Student: A lone proline sits among the hydrophobic and basic side chains of a mostly helical site on our target, a DUF721 domain-containing protein from Cytophagales. The binder is a 117-residue nanobody.

The target sequence is: MAFINRDKQLNIRQSDIQPVRDSIQALLKAYRIQGKVNQVQVVASWEKIMGKAIALKTKELYFKDNKLFVLLSSAPLKHQLIMSKTRVIELINLEVGAGVVEEVVFL

The starting nanobody is: EVQLVESGGGLVQPGRSLTLSCAASGSISDDDFMGWYRQAPGKQRELVAAILYRIITNADSVKGRFTISRDNAKNSIYLQMNSLRPEDTALYYCARLDPDLDDKVYWGQGTQVTVSS

Backbone model:
């Protein structure tokens, strides 16, 4: 289903503008859907991405916006991962695609 | 009980290199949290570098100069220390965290590194 945003006036020729706008909206929707699929893949692949020790100590793992929130039950692991946020983001995005995770927050 | 034995310390001049080794009494794998800590006289023990799976952490003070590595076949981790400075003088400890025992940390005896100007 396509939602057409009508910020523009009704007397604009729809045949010249609407196909371009619909193509842009379809592209944006595809990126949003792919983003959601990639986020689900991060959760499903957490042990593959981070290893068994981190997965064992992960109590919750969820996205809010493009931030990944990770609740850890191990203070030493949390300390290490906070110091290596950039590497963690790299590992995740290598598995699921660039730009899927913008920031990781360890709780 | 896990035992950790460090070796490779010594007296070196500034700008030189040393390699520290830590042998574990049992098997290690990529899922073992292992690292190097150091303690200078009158200072608290601080993290130098750690390795877990595909994640390597370095303290800012040693970033670009020290490299931690692991050889699971030899049950060992290493610390390659390049461009040593007098402020790197410390007792260096190997550590292994056991997440299955409430994150208990096993420590080695330490190996002294002295960088003399």
């Amino acid at each position: 289903m396509a939602f057409i945003n009508r910020d523009k006036q009704l007397n604009i020729r729809q045949s010249d503008i609407q196909p371009v706008r619909d193509s842009i909206q379809a592209l944006l929707k595809a990126y949003r859907i792919q983003g959601k699929v990639n986020q689900v893949q991060v959760v499903a692949s957490w042990e593959k991405i981070m290893g068994k020790a981190i997965a064992l100590k992960t109590k919750e793992l969820y996205f809010k916006d493009n931030k990944l929130f990770v609740l850890l039950s191990s203070a030493p692991l949390k300390h290490q991962l906070i110091m290596s946020k950039t590497r963690v983001i790299e590992l995740i995005n290598l598995e699921v695609g660039a730009g899927v995770v913008e920031e990781v927050v360890f709780l | 009980e896990v035992q950790l034995v460090e070796s490779g310390g010594g007296l070196v001049q500034p700008g030189r290199s040393l390699t520290l080794s830590c042998a574990a009494s049992g098997s290690i794998s990529d899922d073992d949290f292992m690292g190097w800590y150091r303690q200078a006289p009158g200072k608290q023990r601080e993290l130098v570098a750690a390795i877990l799976y595909r994640i390597i952490t370095n303290a800012d003070s040693v970033k670009g100069r020290f490299t931690i590595s692991r050889d699971n076949a030899k049950n060992s981790i290493y610390l390659q220390m390049n461009s040593l400075r007098p402020e790197d003088t410390a007792l260096y400890y190997c550590a292994r965290l056991d997440p299955d025992l409430d994150d208990k940390v096993y420590w080695g005896q330490g190996t002294q590194v002295t960088v003399s100007s």

How should I read the comparisons?

Tutor: Every structure and binding outcome here is a computer prediction, with nothing measured. Each step makes substitutions in the reference, meaning the best design so far, and is compared with it. Numbering runs sequentially along each chain, without an antibody scheme.

Student: Does tyrosine in place of Ile56, in the binder's CDR2 loop, make binding worse?

Tutor: No, it is predicted to be about equivalent, so the start remains the reference. The start has no reliable placement on the target, and in the variant Tyr56 only grazes the target's Ser84.

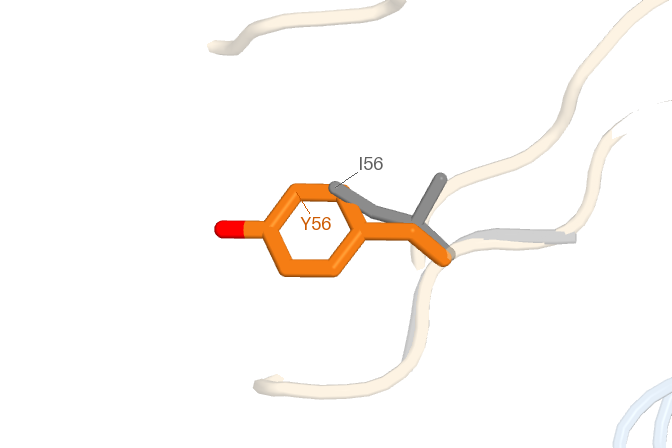
Tyrosine in place of Ile56, with the old side chain gray and the new one orange; target residues, blue in close-ups, are too distant to appear here. Only one of the repeated predictions is pictured each time, with dashes for its possible hydrogen bonds; a bond that most other predictions lack is treated as absent in the text.

Student: Are methionine in place of Phe33, in CDR1, and serine in place of Tyr53, in CDR2, favourable together?

Tutor: They come out neutral in the prediction, and neither is kept. Two aromatic rings are removed, but neither design settles into a dependable pose, so contacts offer no explanation.

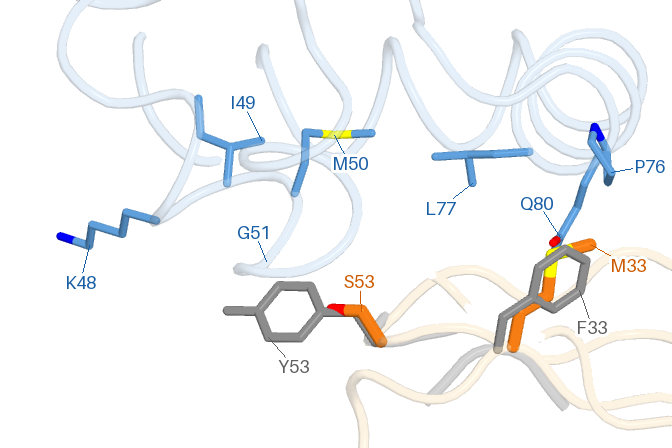
Methionine in place of Phe33 and serine in place of Tyr53, with target residues including Lys48, Met50, Pro76 and Gln80.

Student: With only serine in place of Tyr53, would binding stay the same?

Tutor: No, predicted binding decreases, and Tyr53 stays. Methionine may have offset this loss in the previous step, though the poses are too uncertain to show how.

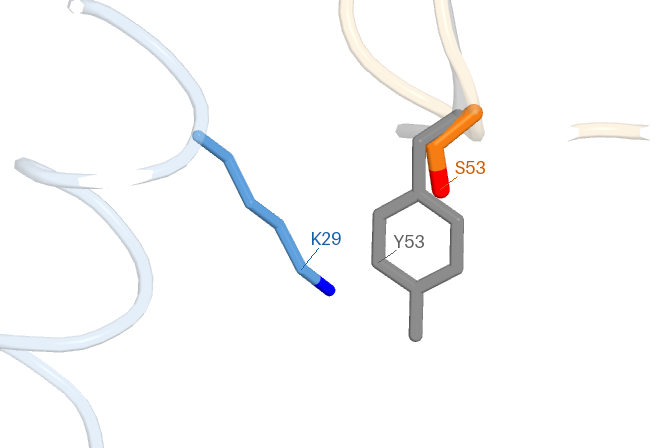
Serine in place of Tyr53 near the target's Lys29, with the old binder laid onto the new pose.

Student: Is the variant with methionine in place of Leu52, in CDR2, worse?

Tutor: Yes, it is predicted to be worse and is dropped. Methionine is longer and more flexible than leucine, but without a trustworthy pose for either, the cause remains open.

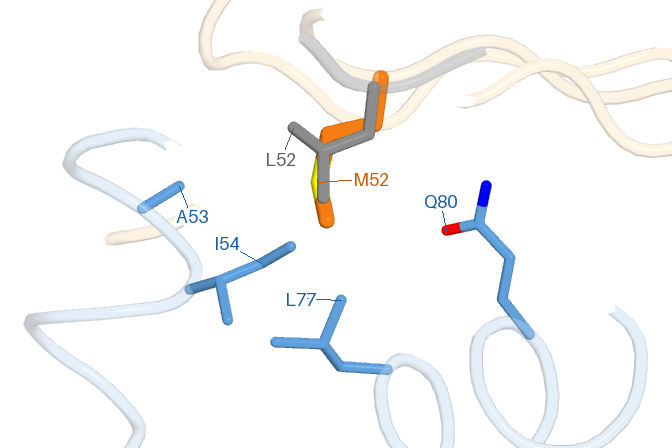
Methionine in place of Leu52, with the target's Ala53, Ile54, Leu77 and Gln80.

Student: Is isoleucine in place of Leu52 a favourable change?

Tutor: Yes, the predicted gain is large, and this becomes the reference. The nanobody now has a well-defined pose, with Ile52 resting against the target's Ile54 and Leu77. Isoleucine is the same size as leucine but branches nearer the backbone, which suggests that shape matters at this hydrophobic patch.

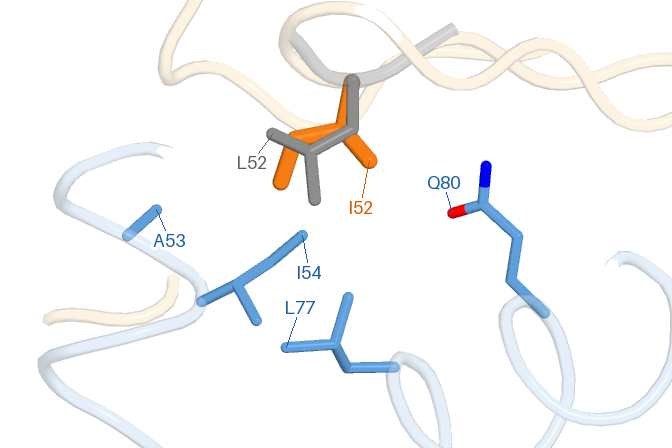
Isoleucine in place of Leu52, with the target's Ala53, Ile54, Leu77 and Gln80.

Student: Would leucine in place of Pro99, in CDR3, leave binding unchanged?

Tutor: No, modelled binding increases, and Leu99 is carried forward. Like the proline, it lies against the target's Lys57 and hydrogen-bonds to it through the backbone, but it also reaches the target's Ala53. Elsewhere, binder Phe33 gains contact with target Pro76, while binder Ala50 loses contact with target Gln80. The added nonpolar packing plausibly explains the gain.

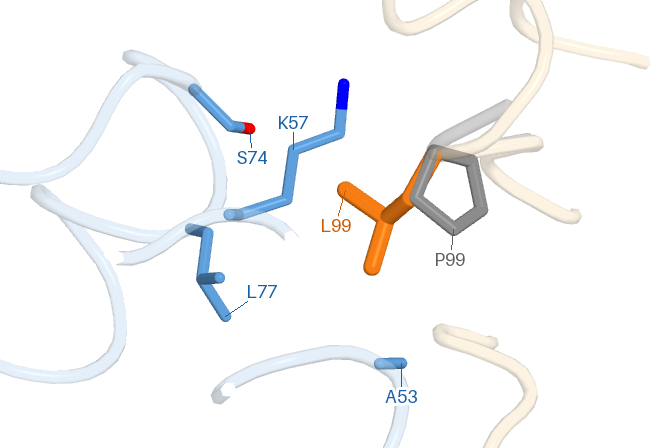
Leucine in place of Pro99, with the target's Ala53, Lys57, Ser74 and Leu77.

Student: Does valine in place of Asp103, also in CDR3, bind worse?

Tutor: Yes, far worse by prediction, so the aspartate stays. It forms a salt bridge with the target's Lys57, hydrogen-bonds to its Ser74, and sits against both that serine and Pro76. Valine's side chain can make neither polar interaction, which may be why the variant has no reliable pose.

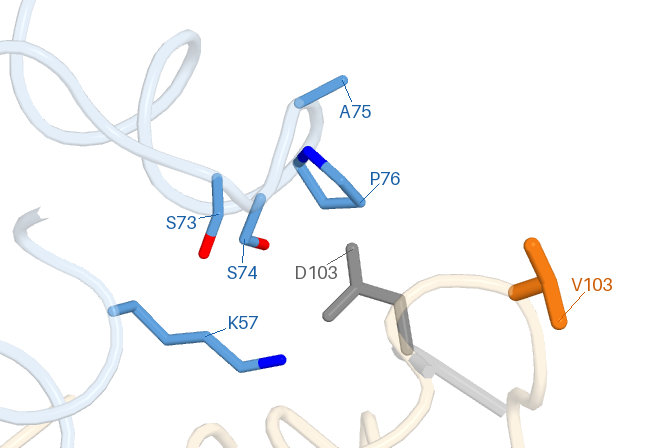
Valine in place of Asp103, laid onto the earlier design's pose beside the target's Lys57, Ser74 and Pro76.

Student: Is it favourable to combine asparagine in place of Asp31, in CDR1, with tyrosine in place of Leu99?

Tutor: No, the pair is computed to be strongly unfavourable and is discarded. Asp31 touches the target's Lys52 and Ala53 and hydrogen-bonds to their backbones; asparagine keeps only the bond to Lys52. Tyr99 retains leucine's contacts and adds the target's Leu56, but binder Phe33 loses target Pro76. Either substitution could be responsible.

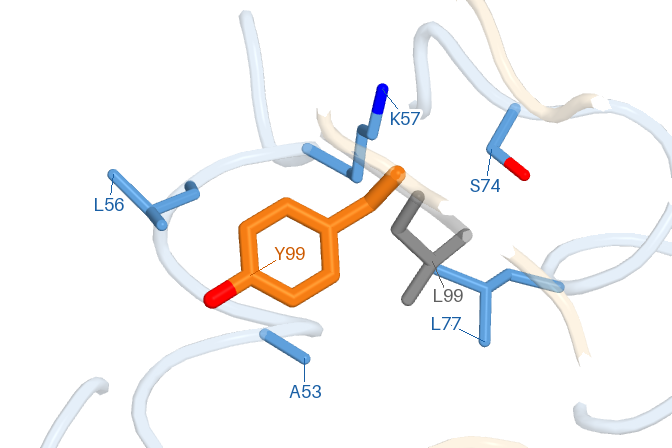
Tyrosine in place of Leu99, with the target's Ala53, Leu56, Lys57, Ser74 and Leu77.

Student: If serine in place of Tyr53 were the only difference from the present reference, would binding hold steady?

Tutor: No, it is expected to fall, so the reference stands. Tyrosine covers the target's Met50 and Gly51 and hydrogen-bonds to the backbone of its Lys48. Serine bonds to the Met50 backbone instead and loses the packing. Binder Arg54 gains a bond to the backbone of target Ile49, but the salt bridge from binder Asp103 disappears. The small side chain seems unable to replace the ring's surface.

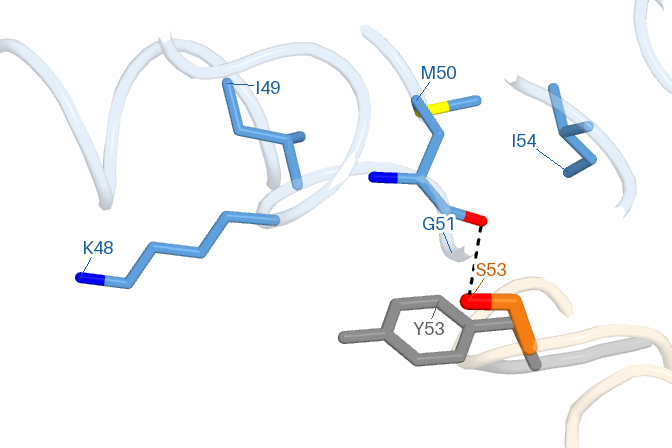
Serine in place of Tyr53, with the target's Lys48, Ile49, Met50, Gly51 and Ile54.

Student: Is proline in place of Asp103 worse than the reference?

Tutor: Yes, predicted binding is much worse, and it is not kept. No dependable pose remains. Like valine, proline lacks the carboxylate that engages the target's Lys57 and Ser74, a likely shared cause, and it may also distort the loop.

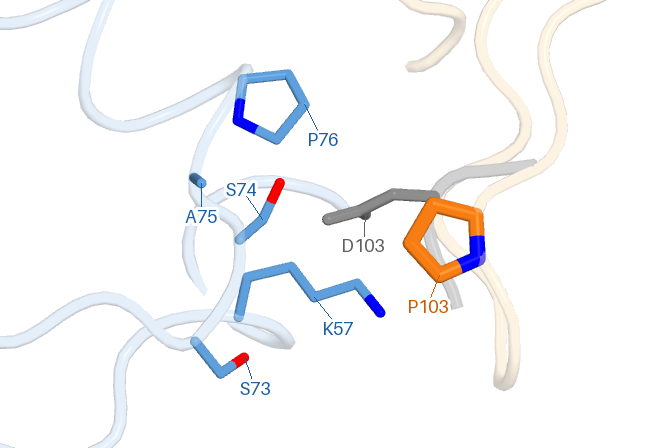
Proline in place of Asp103, with the target's Lys57, Ser73, Ser74, Ala75 and Pro76.

Student: Do asparagine in place of Asp31 and glycine in place of Tyr53 favour binding?

Tutor: No, the predicted loss is large, and both are dropped. The pose becomes uncertain. The original residues hold neighbouring parts of the target, from Lys48 to Ala53, so changing both may release that stretch, though their shares cannot be separated.

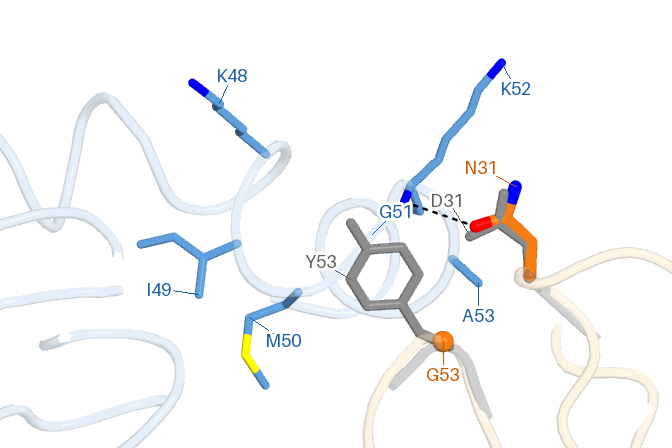
Asparagine in place of Asp31 and glycine in place of Tyr53, with the target's Lys48 through Ala53.

Student: Would binding remain the same with aspartate in place of Asn58, in CDR2?

Tutor: Yes, about the same in the model, so the reference is unchanged. Asparagine only brushes the target's Met83, and aspartate makes no persistent contact. There appears to be little to lose here.

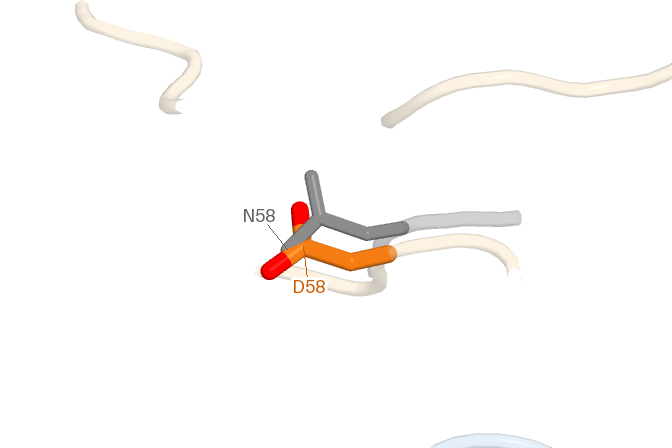
Aspartate in place of Asn58, with no target residue near enough to draw.

Student: Does proline in place of Ile56 weaken binding?

Tutor: No, it is predicted to strengthen it, and Pro56 joins the reference. Isoleucine merely skims the target's Ser84, whereas the proline's backbone hydrogen-bonds to it. The backbones of binder Ala50 and Ile55 also gain bonds to target Gln80. Proline restricts the backbone, so it may hold CDR2 in a suitable shape. Binder Asp103 loses its salt bridge, suggesting that this bridge is not its whole value.

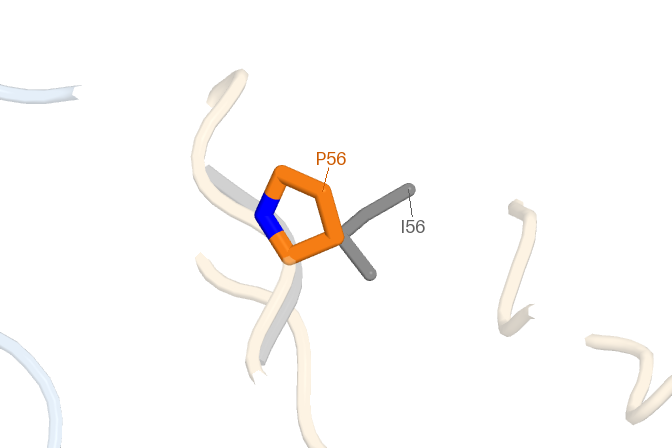
Proline in place of Ile56, with no target residue within drawing range.

Student: Is phenylalanine in place of Arg54, in CDR2, favourable?

Tutor: It is neutral by prediction, and arginine stays. Both hydrogen-bond to the target's Arg87 through their backbone, which probably explains the tolerance for such different side chains. The bond from binder Ala50 to target Gln80 is lost without evident net cost.

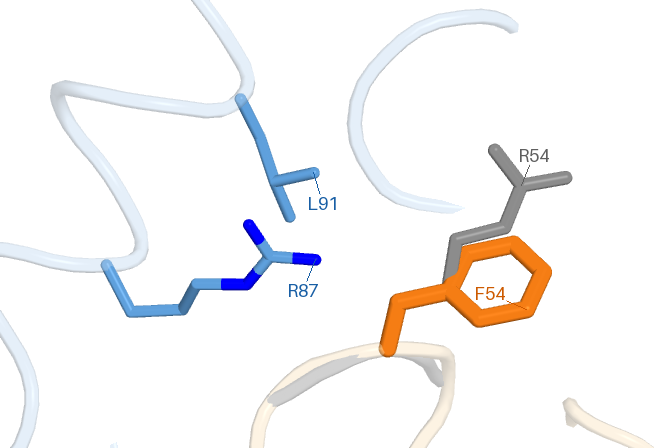
Phenylalanine in place of Arg54, with the target's Arg87 and Leu91.

Student: With methionine in place of Ile52, is binding unchanged?

Tutor: No, computed binding drops sharply, so isoleucine stays. It contacts the target's Ile54, Leu77 and Gln80, while methionine keeps only Ile54. Binder Asp31 also stops packing against target Lys52, and binder Ala50 and Tyr53 lose their hydrogen bonds. Isoleucine's compact branch apparently helps seat the surrounding loops.

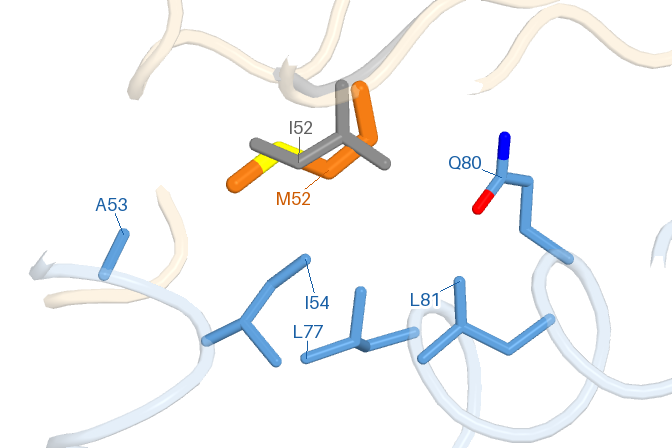
Methionine in place of Ile52, with the target's Ala53, Ile54, Leu77, Gln80 and Leu81.

Student: Is the variant worse with leucine in place of Ile51, in CDR2, and isoleucine in place of Leu97, in CDR3?

Tutor: No, it is predicted to be better, and both enter the reference. Position 51 still just grazes the target's Gln80, and position 97 still lies against its Pro76. Binder Leu99 newly reaches target Leu77, so subtle repacking may be at work, but neither substitution can take the credit alone.

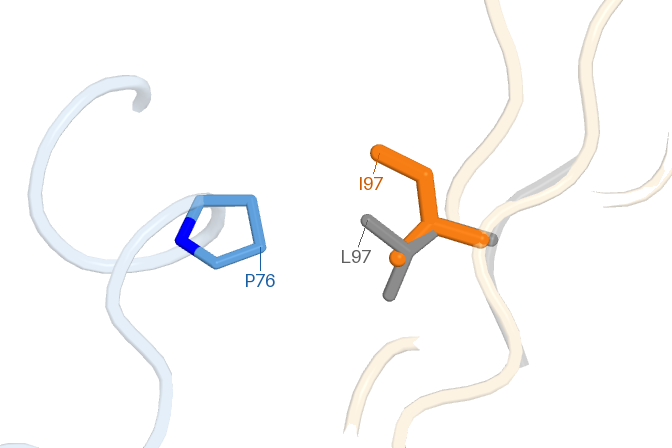
Isoleucine in place of Leu97, with the target's Pro76.

Student: Are aspartate in place of Ala50 and leucine in place of Ile55, both in CDR2, favourable?

Tutor: No, they are modelled as highly unfavourable and are not kept. The variant has no clear pose. In the reference, both backbones bond to the target's Gln80, and Ile55 nestles among its Met50, Leu81, Arg87 and Leu91. Burying a charge or altering that hydrophobic fit could each do the damage.

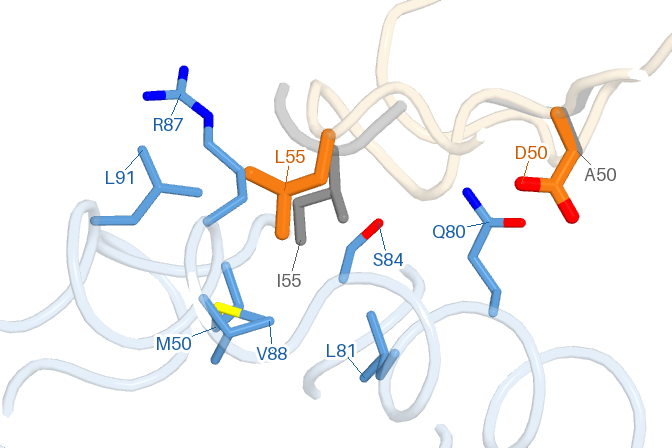
Aspartate in place of Ala50 and leucine in place of Ile55, laid onto the earlier design's pose with target residues including Met50, Gln80, Leu81 and Leu91.

Student: Would threonine in place of Leu51, together with tyrosine in place of Asp103, leave binding as it is?

Tutor: No, predicted binding falls steeply, and the reference stands. The variant cannot be placed with confidence. Leu51 hardly meets the target's Gln80, while Asp103 bonds to its Ser74 and touches its Pro76. Earlier losses at position 103 make tyrosine a suspect, but threonine could also disturb CDR2.

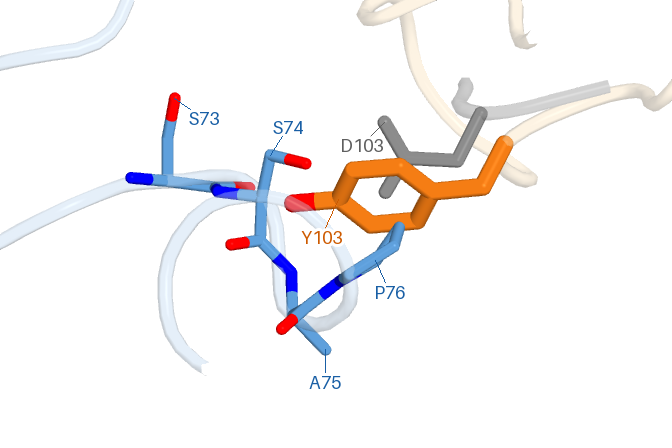
Tyrosine in place of Asp103, laid onto the earlier design's pose with the target's Ser73, Ser74, Ala75 and Pro76.

Student: Which design ranks highest overall?

Tutor: The one carrying Leu51, Ile52, Pro56, Ile97 and Leu99. It is predicted to bind far better than the start, with a confidently modelled interface.

Its sequence is: EVQLVESGGGLVQPGRSLTLSCAASGSISDDDFMGWYRQAPGKQRELVAALIYRIPTNADSVKGRFTISRDNAKNSIYLQMNSLRPEDTALYYCARIDLDLDDKVYWGQGTQVTVSS

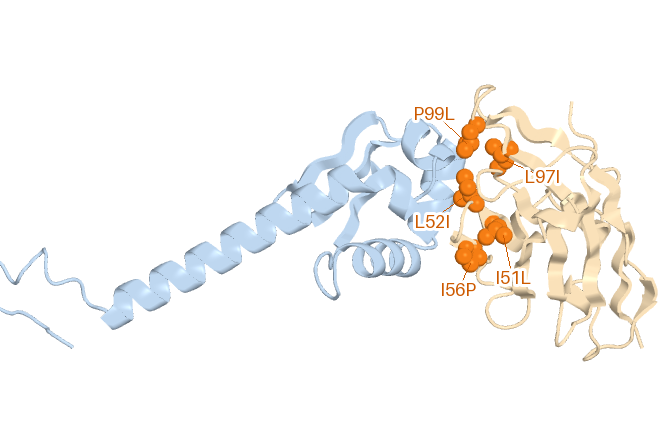
The whole final complex, with the target pale blue, the binder pale orange and the side chains that differ from the start as orange spheres.

Student: What does this target want from a binder?

Tutor: The predictions favour a closely fitted hydrophobic centre in CDR2: Ile52 against the target's Ile54 and Leu77, Ile55 among its Met50, Leu81 and Leu91, and the ring of Tyr53 over its Ile49 to Gly51. They favour proline at 56, in a loop that hydrogen-bonds to the target's Gln80, Ser84 and Arg87. Binder Thr57 adds to those bonds and, with framework Leu47, covers target Met83, though neither is varied here.

Around that centre, they favour nonpolar side chains, with binder Phe33 and Ile97 on the target's Pro76, and binder Leu99 against its Lys57 and Leu77. Aspartate is preferred at 103, beside target Ser74, and possibly at 31, beside target Lys52 and Ala53, although position 31 only changes in pairs.

Binder positions 54 and 58 tolerate the substitutions tried. The predictions argue against leucine or methionine at 52, serine alone at 53, and replacing Asp103. Less certainly, since the evidence comes from pairs, they discourage aspartate at 50, leucine at 55 and tyrosine at 99.